The target was the catalytic subunit of molybdopterin synthase from Desulfobacterales, and the binder was a nanobody.

Target sequence: MDQNRLINQIKTSADYDRVGMILTHHGVVRATSRDGRPVSGVRLEVNRDRIDEIIDTEKQQPGIVEILVEITETTELAVGDDIMLIAVAGDFRENVLDCMARMIDAVKKRVTAKTEYYE

Starting nanobody: QVQLVESGGGLVQPGGSLRLSCAASGSNFDYYRRGWYRQAPGKQRELVAHIESDGSTNYADSVKGRFTISRDNAKNTVYLQMNSLKPEDTAVYYCNERLSYDLPGGYIIIGSIESWGQGTQVTVSS

Folding the sequences together gives this model.
Amino acid sequence: MDQNRLINQIKTSADYDRVGMILTHHGVVRATSRDGRPVSGVRLEVNRDRIDEIIDTEKQQPGIVEILVEITETTELAVGDDIMLIAVAGDFRENVLDCMARMIDAVKKRVTAKTEYYE
Amino acid sequence: QVQLVESGGGLVQPGGSLRLSCAASGSNFDYYRRGWYRQAPGKQRELVAHIESDGSTNYADSVKGRFTISRDNAKNTVYLQMNSLKPEDTAVYYCNERLSYDLPGGYIIIGSIESWGQGTQVTVSS
């Protein structure tokens, strides 16, 4: 995954002059779960149809200019493999940070279904 | 900057046909999903049909079997062939393009970068 590709595409926006911040999230498979268990891999299922809906909702929020998502449809991932990239471009950092937090939460709840494999 | 110009709207009797065209400048089919939305008076804008950068198509249930979306890459133009038109098809039809494409290795990119045409009126009335 190449975050520079997403940033360059954002620069083609007709509204790029409104952008004061571009924030990227690069989700990867960690070696530990949220509760500390060792992880050996992940099975990922992706509902791509919901990505458009989430982007549309979040683009309507104050100060948001562009949102781009890159995601794999690969079903099995090893530790260190890329899961997703999210790029949020907006006017001010508070708007962009809040949007990114909501984007990550929405993608994890509505787009991806992750099954962790433990050691 | 991308410009989208619709044409082909008009007044037609029920059961008739129209072909809408949308010519684009400043973009190419490789990175964009293109489609048609419509908005009737007092209603929200709704998807009619779209064609993905890879050429695959999707239709609203209300138009399946009656409408066909297609493209001409050399002219950078997308078409909507509308057959068996009904009064409920009366709306302003908008052309849209939105960042959406596949990468090698099974990755997808979807974004909010989009452009809209100004719209073309379709009226189905006797």

Numbering is sequential along each chain, with no antibody scheme applied. The site on the target comprised a strand from Val65 to Thr72, flanked by helical stretches from Arg5 to Thr12 and from Arg48 to Lys59. The nanobody's CDR3 paired with that strand through backbone hydrogen bonds and reached side chains toward the helices. All structures and binding effects here were computed, and none was tested experimentally.

Each variant was built on, and compared with, the best design so far. Edited residues are always the binder's, and the partners they touch are the target's.

## Ile108 to Asn, Ser112 to Phe

Ile108 packed against the target's Arg48 and Ile71 and paired with the Ile71 backbone. Ser112 lay against Lys59 and hydrogen-bonded to Lys59, Glu66 and Ile67. Were the binder to take on both edits, the predicted result would be a large loss of binding. No reliable pose emerged. Asn may have weakened a hydrophobic contact, or Phe may have crowded a spot suited to a small polar residue.

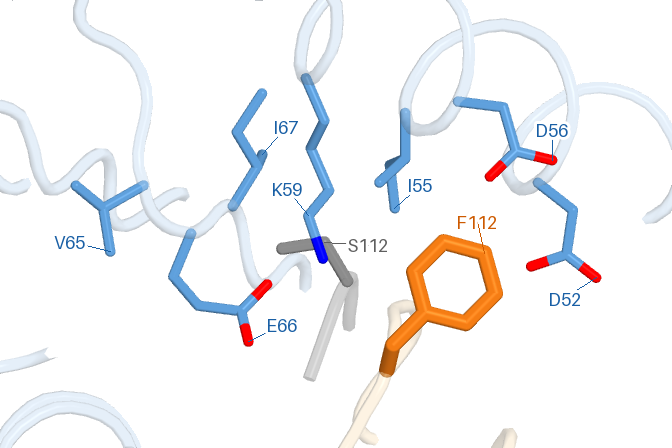
Ser112 to Phe near the target's Lys59, Glu66 and Ile67, with the old side chain gray, the new one orange and target residues blue. In every panel, a dashed line is a polar contact in that particular model; the text goes by what most predictions agree on, which may be fewer bonds.

## Arg98 to Lys, Tyr107 to Phe

Arg98 formed salt bridges with the target's Asp52 and Asp56, while Tyr107 rested on Met1 and Thr72. With these edits, predicted affinity stayed about where it was. Lys kept the salt bridges and Phe kept the packing, suggesting that a positive charge and a ring were enough here. The edits were not carried forward.

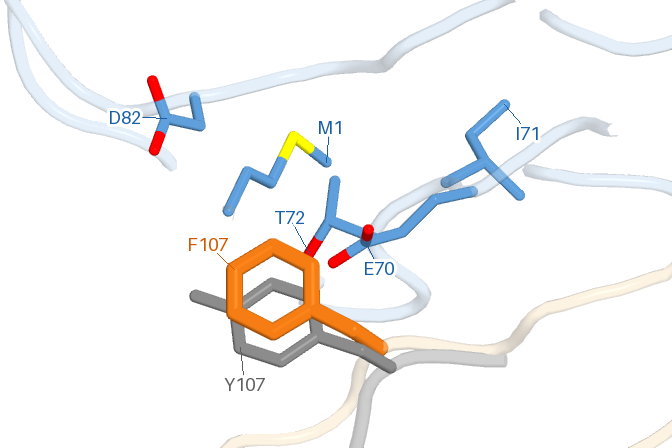
Tyr107 to Phe beside the target's Met1, Glu70 and Thr72.

## Arg98 to Lys, Ile113 to Tyr

Arg98 bridged the target's Asp52 and Asp56. Ile113 packed against Gln9, Glu66 and Leu68, and its backbone bonded to Glu66. The pair likely disfavored complex formation in the model. Tyr113 only grazed Glu66, Lys98 kept its salt bridge to Asp56 alone, and the binder's Leu99 and Tyr101 lost packing. Since Lys98 had just been tolerated, a poor fit of the larger ring was the likelier cause.

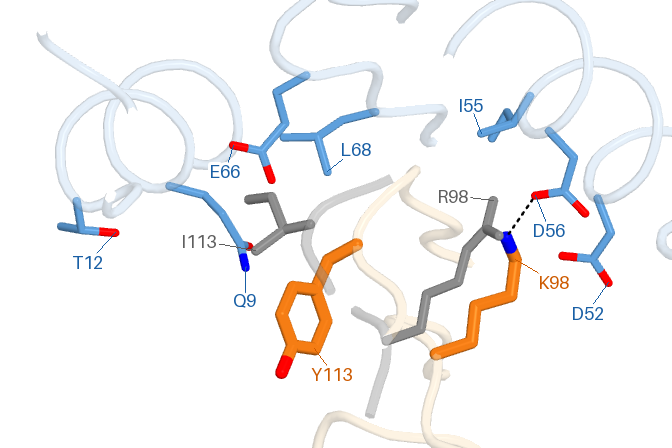
Ile113 to Tyr and Arg98 to Lys, with the target's Gln9, Asp52, Asp56, Glu66 and Leu68.

## Ile110 to Tyr, Ser112 to Tyr

Ile110 sat against the target's Ile51 and Ile55 and paired with the Val69 backbone, while Ser112 bonded to Lys59, Glu66 and Ile67. For this variant, predicted binding strength shrank sharply, and the binder could not be placed with confidence. Either ring may have been too bulky to let the backbones stay paired.

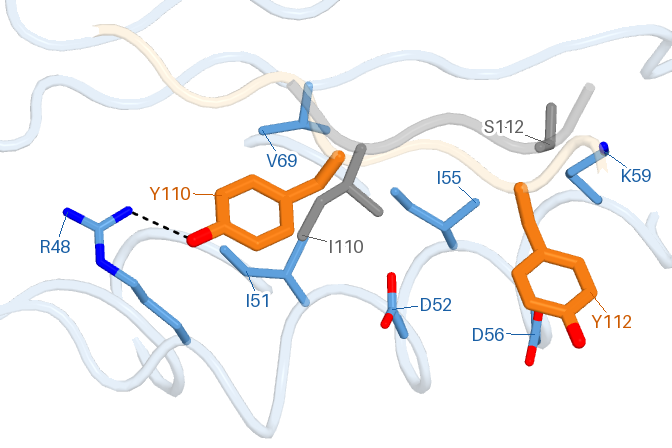
Ile110 to Tyr and Ser112 to Tyr, with the target's Ile51, Ile55, Lys59 and Val69.

## Arg33 to Ile, Ile113 to Val

Arg33, in CDR1, made a salt bridge with the target's Asp52, and Ile113 covered Gln9, Glu66 and Leu68. Had the binder adopted these edits, the expected result would have been much weaker binding. The model settled on no trustworthy pose. Removing the charge and trimming the hydrophobic contact could each have contributed.

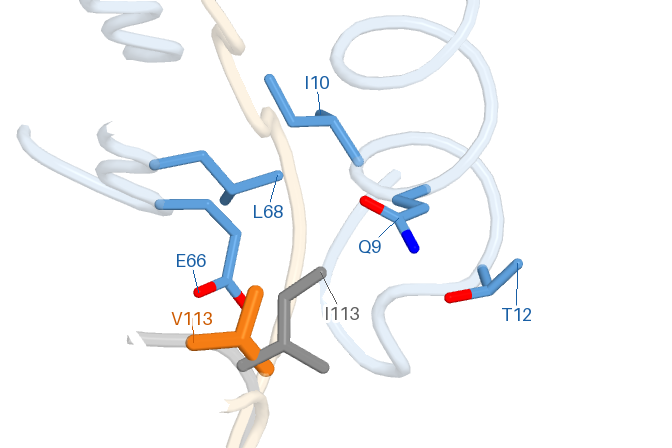
Ile113 to Val, laid onto the earlier design's pose, near the target's Gln9, Glu66 and Leu68.

## Ser100 to Leu, Ile113 to Ala

Ser100 only brushed the target's Arg48, whereas Ile113 packed on Gln9, Glu66 and Leu68. With both edits, computed affinity fell. Leu100 found no lasting partner, Ala113 hardly reached Glu66, and the binder's Asp102 lost its salt bridge to Arg48. Ala was probably too short to replace Ile, and Leu offered no visible compensation.

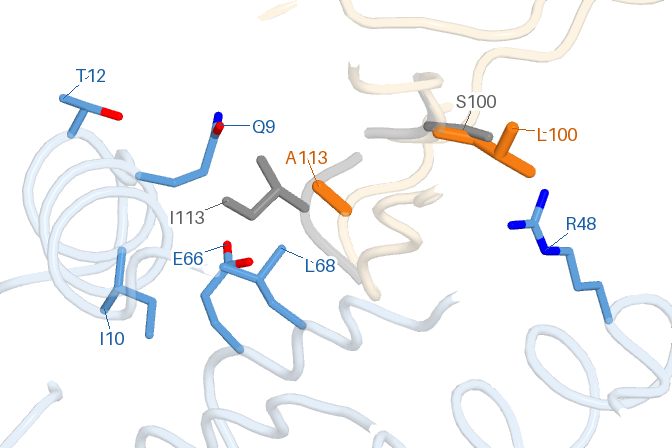
Ile113 to Ala and Ser100 to Leu, with the target's Gln9, Arg48, Glu66 and Leu68.

## Arg33 to Val, Leu103 to Asp

Arg33 paired with the target's Asp52, and Leu103 leaned on Arg5. These edits likely disfavored complex formation strongly, and no dependable pose was predicted. Asp next to an arginine might look attractive, but it gave up nonpolar packing and added negative charge against a largely acidic site. Losing the Arg33 salt bridge could equally have been responsible.

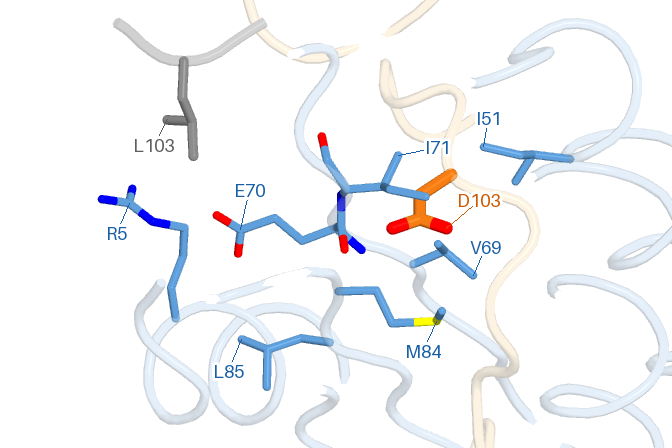
Leu103 to Asp, laid onto the earlier design's pose, with the target's Arg5 and Glu70.

## Ser112 to Ala, Ile113 to Arg

Ser112 used both side chain and backbone to bond with the target around Glu66 and Ile67, and Ile113 packed on Gln9, Glu66 and Leu68. For this variant, modeled binding strength dropped steeply. Ala112 kept backbone bonds but had no hydroxyl to offer. Arg113 gained a salt bridge with Glu66 and a bond to the Gln9 backbone, yet left Leu68. The new polar contacts apparently could not repay the lost hydroxyl and packing.

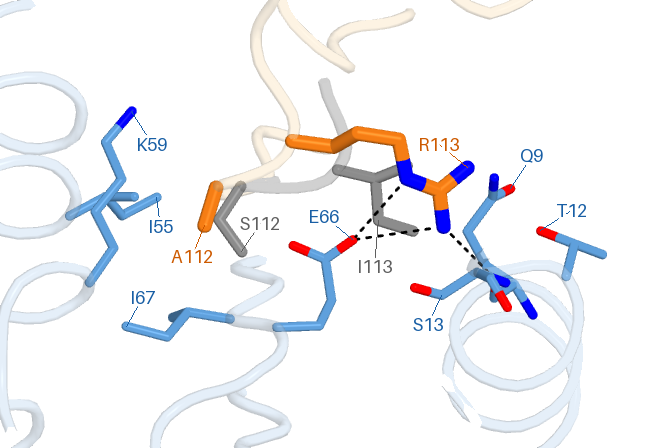
Ser112 to Ala and Ile113 to Arg, with the target's Gln9, Ser13, Lys59, Glu66 and Ile67.

## Glu52 to Asp, Ser100 to Arg

The binder's Glu52, in CDR2, had no steady contact, and Ser100 grazed the target's Arg48. Were the binder to carry both edits, the predicted result would be improved binding. This became the best design so far.

Arg100 formed salt bridges with the target's Asp49 and Asp52, despite lying near the like-charged Arg48. The binder's Ile110 gained packing on Arg48 and Asp52, while Arg98 let go of Asp52 and Ser112 lost its bond to Lys59. The binder's new Asp52 made no steady contact, so Arg100 reaching the acidic helix was the likelier source of the gain, though it was not tested alone.

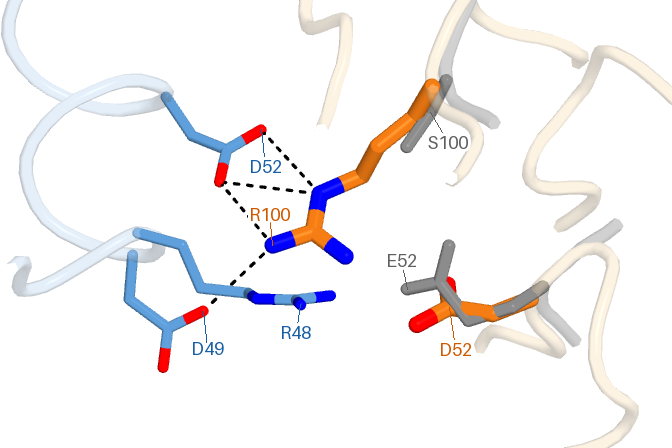
Ser100 to Arg and the binder's Glu52 to Asp, with the target's Arg48, Asp49 and Asp52.

## Leu103 to Asp, Gly111 to Trp

Leu103 packed on the target's Arg5, and Gly111 lay in light contact with Ile55, Ile67 and Leu68. With these edits, predicted affinity fell a long way, and no convincing pose remained. Trp may have been too large for the middle of the paired strand, though Asp103 was again a suspect.

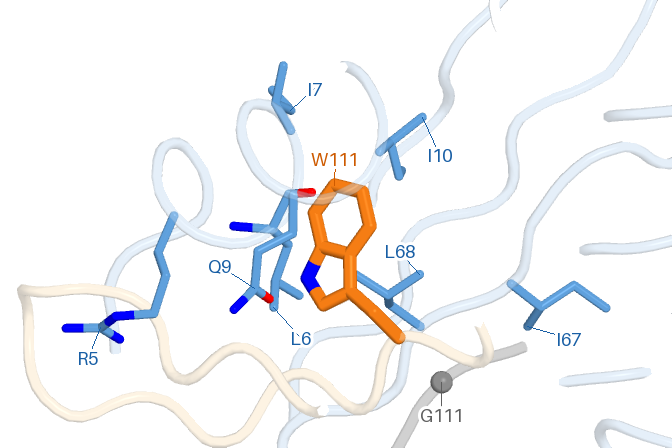
Gly111 to Trp, laid onto the earlier design's pose, near the target's Gln9, Ile67 and Leu68.

## Asp102 to Thr, Ser112 to Ala

Asp102 made a salt bridge with the target's Arg48 but also sat near the like-charged Glu73. Ser112 bonded to Glu66 and Ile67 and packed on Lys59. In the model, the pair likely weighed heavily against complex formation. Thr102 merely brushed Glu73, Ala112 retained only its Lys59 packing, and the binder's Tyr101 came off Gln9. As Ala112 had also featured in an earlier steep decline, the serine hydroxyl probably helped anchor this end of the strand.

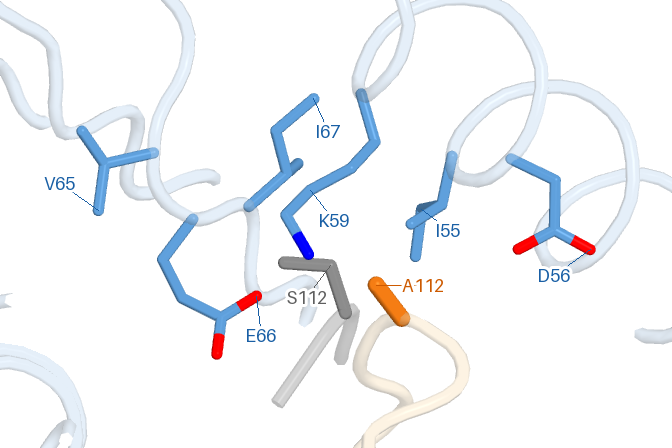
Ser112 to Ala beside the target's Lys59, Glu66 and Ile67.

## Arg98 to Ser, Gly106 to Lys

Arg98 now bridged only the target's Asp56, and Gly106 paired with the Glu73 backbone. For this variant, expected binding strength shrank greatly, with no credible pose. Ser, unlike Lys earlier, removed the positive charge at 98. Replacing Gly106 may also have strained the loop where it joined the target's strand.

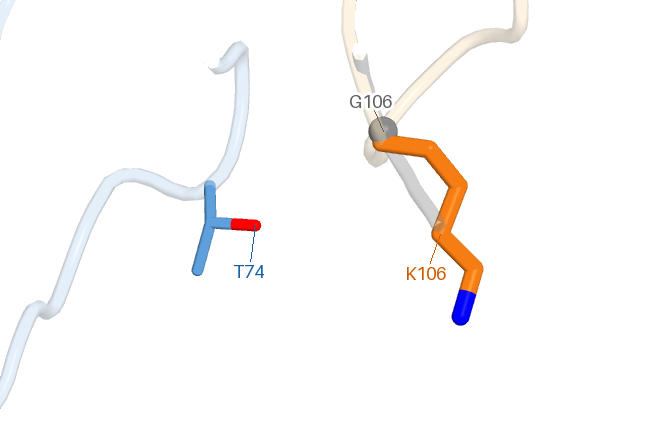
Gly106 to Lys near the target's Thr74.

## Asp102 to Ser, Tyr107 to His

Asp102 lay between the target's attractive Arg48 and repulsive Glu73, and Tyr107 packed on Met1 and Thr72. Had the binder taken on these edits, the computed result would have been stronger binding. The variant became the best design so far.

His107 preserved the ring packing and added both packing and a hydrogen bond with Glu70. Ser102 had no steady contact, shedding the repulsion along with the salt bridge. Either edit could have helped, and the Arg48 salt bridge appeared dispensable.

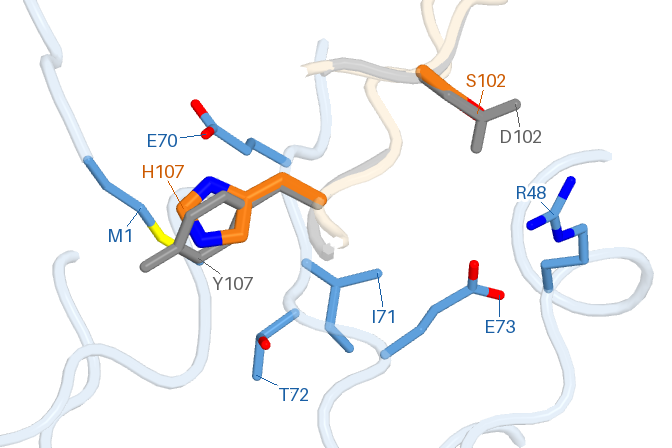
Tyr107 to His and Asp102 to Ser, with the target's Met1, Arg48, Glu70, Thr72 and Glu73.

## Leu99 to Tyr, Arg100 to Lys

Leu99 packed on the target's Gln9 and Leu68, while Arg100 bridged Asp49 and Asp52. With this pair, modeled affinity fell sharply. Lys100 lost the salt bridges and scarcely touched Asp52. Tyr99 kept the old partners, but the binder's Tyr101 lost hold of Gln9. Arginine's longer reach and broad charged group probably mattered at 100, and the ring at 99 may have displaced Tyr101.

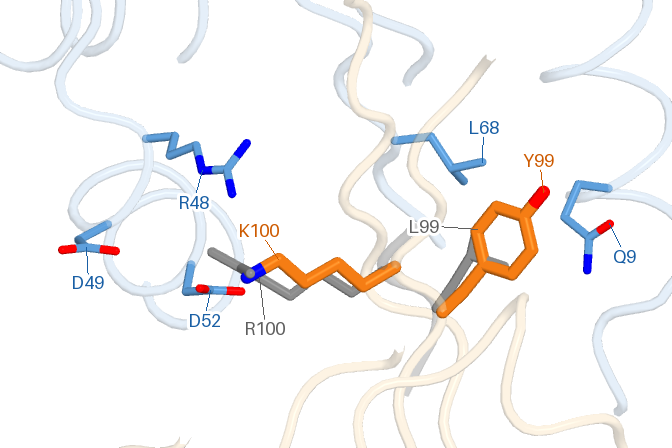
Arg100 to Lys and Leu99 to Tyr, with the target's Gln9, Asp49, Asp52 and Leu68.

## Tyr31 to Arg, Arg34 to Met

Neither of these CDR1 residues had a steady contact with the target. The edits likely favored complex formation in the model, and the variant became the best design so far. Arg31 only skimmed the target's Gln9 and Met34 made no lasting contact, so the contacts did not explain the gain.

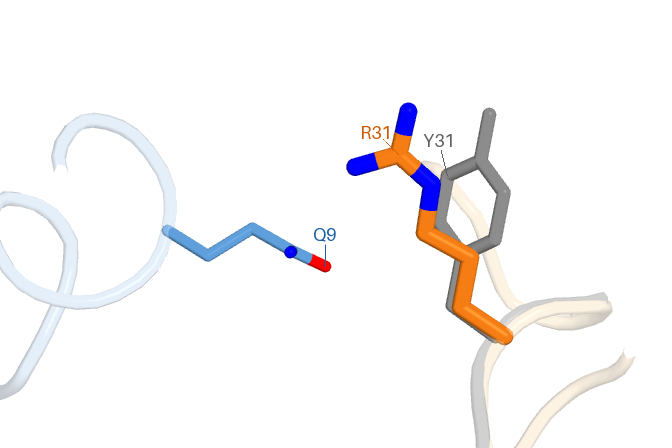
Tyr31 to Arg near the target's Gln9.

## Ile110 to Tyr, Ser112 to Arg

Ile110 by now packed against the target's Arg48, Ile51, Asp52 and Ile55, and Ser112 still bonded to Glu66 and Ile67. For this variant, predicted binding strength dropped steeply, leaving no reliable pose. Both edits probably overfilled close-fitting positions, and Arg112 may also have been repelled by Lys59.

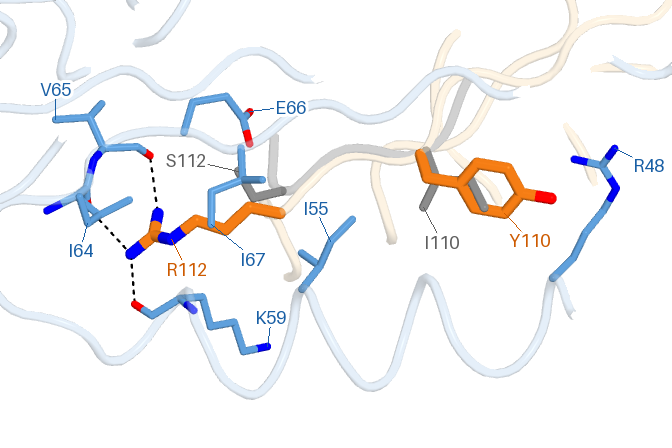
Ile110 to Tyr and Ser112 to Arg, with the target's Arg48, Ile55, Lys59, Glu66 and Ile67.

## Ile108 to Leu, Gly111 to Tyr

Ile108 packed on the target's Arg48 and Glu73 and paired with Ile71, while Gly111 lightly touched Ile55, Ile67 and Leu68. Were the binder to adopt both edits, a large loss of binding would be expected. Leu108 kept its contacts and added packing on Ile71. Tyr111 packed on Gln9 and Leu68, but the binder's Leu99 lost Leu68 and Tyr101 lost Gln9. The ring seemed to compete with its own neighbors for the same surface.

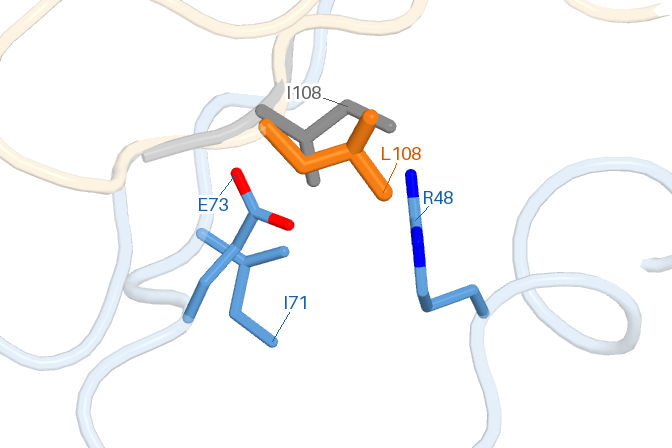
Ile108 to Leu beside the target's Arg48, Ile71 and Glu73.

## Leu99 to Val, Ile113 to Ser

Both Leu99 and Ile113 packed on the target's Gln9 and Leu68, and Ile113 also held Glu66. With these edits, predicted affinity declined. Val99 hardly reached its partners, Ser113 only grazed Glu66, and the binder's Tyr101, Leu103 and Ile110 each lost some packing. The shorter side chains probably left this patch underfilled.

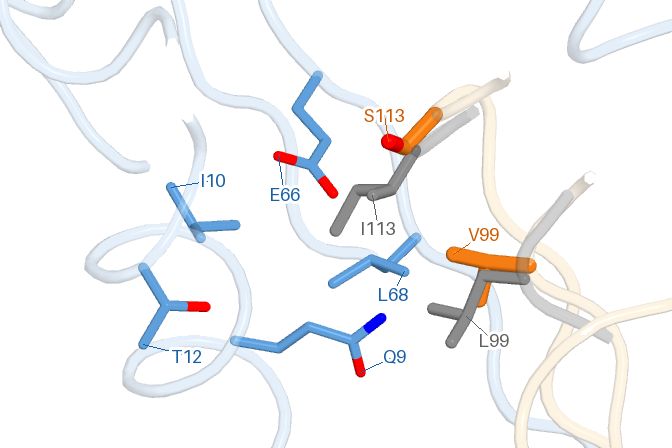
Ile113 to Ser and Leu99 to Val, with the target's Gln9, Glu66 and Leu68.

## The resulting design and what the target favors

The best design overall carried Tyr31 to Arg, Arg34 to Met, Glu52 to Asp, Ser100 to Arg, Asp102 to Ser and Tyr107 to His. It was predicted to bind far better than the starting nanobody, with a confidently modeled interface.

Final sequence: QVQLVESGGGLVQPGGSLRLSCAASGSNFDRYRMGWYRQAPGKQRELVAHIDSDGSTNYADSVKGRFTISRDNAKNTVYLQMNSLKPEDTAVYYCNERLRYSLPGGHIIIGSIESWGQGTQVTVSS

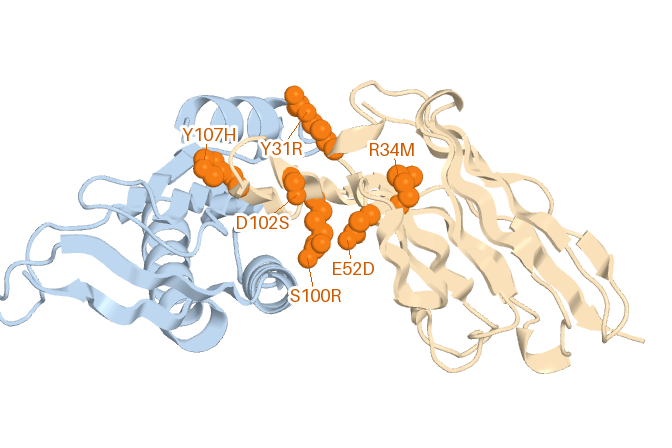
The whole final complex, with the target pale blue, the binder pale orange and side chains that differ from the start as orange spheres.

Edits always came in pairs, so preferences at single positions remained inferences. The predictions favored a CDR3 whose residues 106, 108, 110 and 112 paired with the backbone of the target's Glu73, Ile71, Val69 and Ile67. That stretch did best with Gly at 106 and 111, Ile at 108 and 110, and Ser at 112, its hydroxyl bonding to Glu66 and Ile67. His107 suited the target's Glu70, alongside the unedited Ile109.

On one flank, the models favored positive charge at binder positions 33, 98 and 100, facing the target's Asp49, Asp52 and Asp56. Lys could serve at 98, but Arg was preferred at 100. On the other flank, they favored Leu99 and Ile113 over the target's Gln9 and Leu68, with room left for Tyr101 to reach Gln9 and with Leu103 against Arg5.

The predictions argued against bulky rings at 110 through 113, any tested replacement of Ser112 or Ile113, Asp at 103, and removing the positive charges that faced the acidic helix.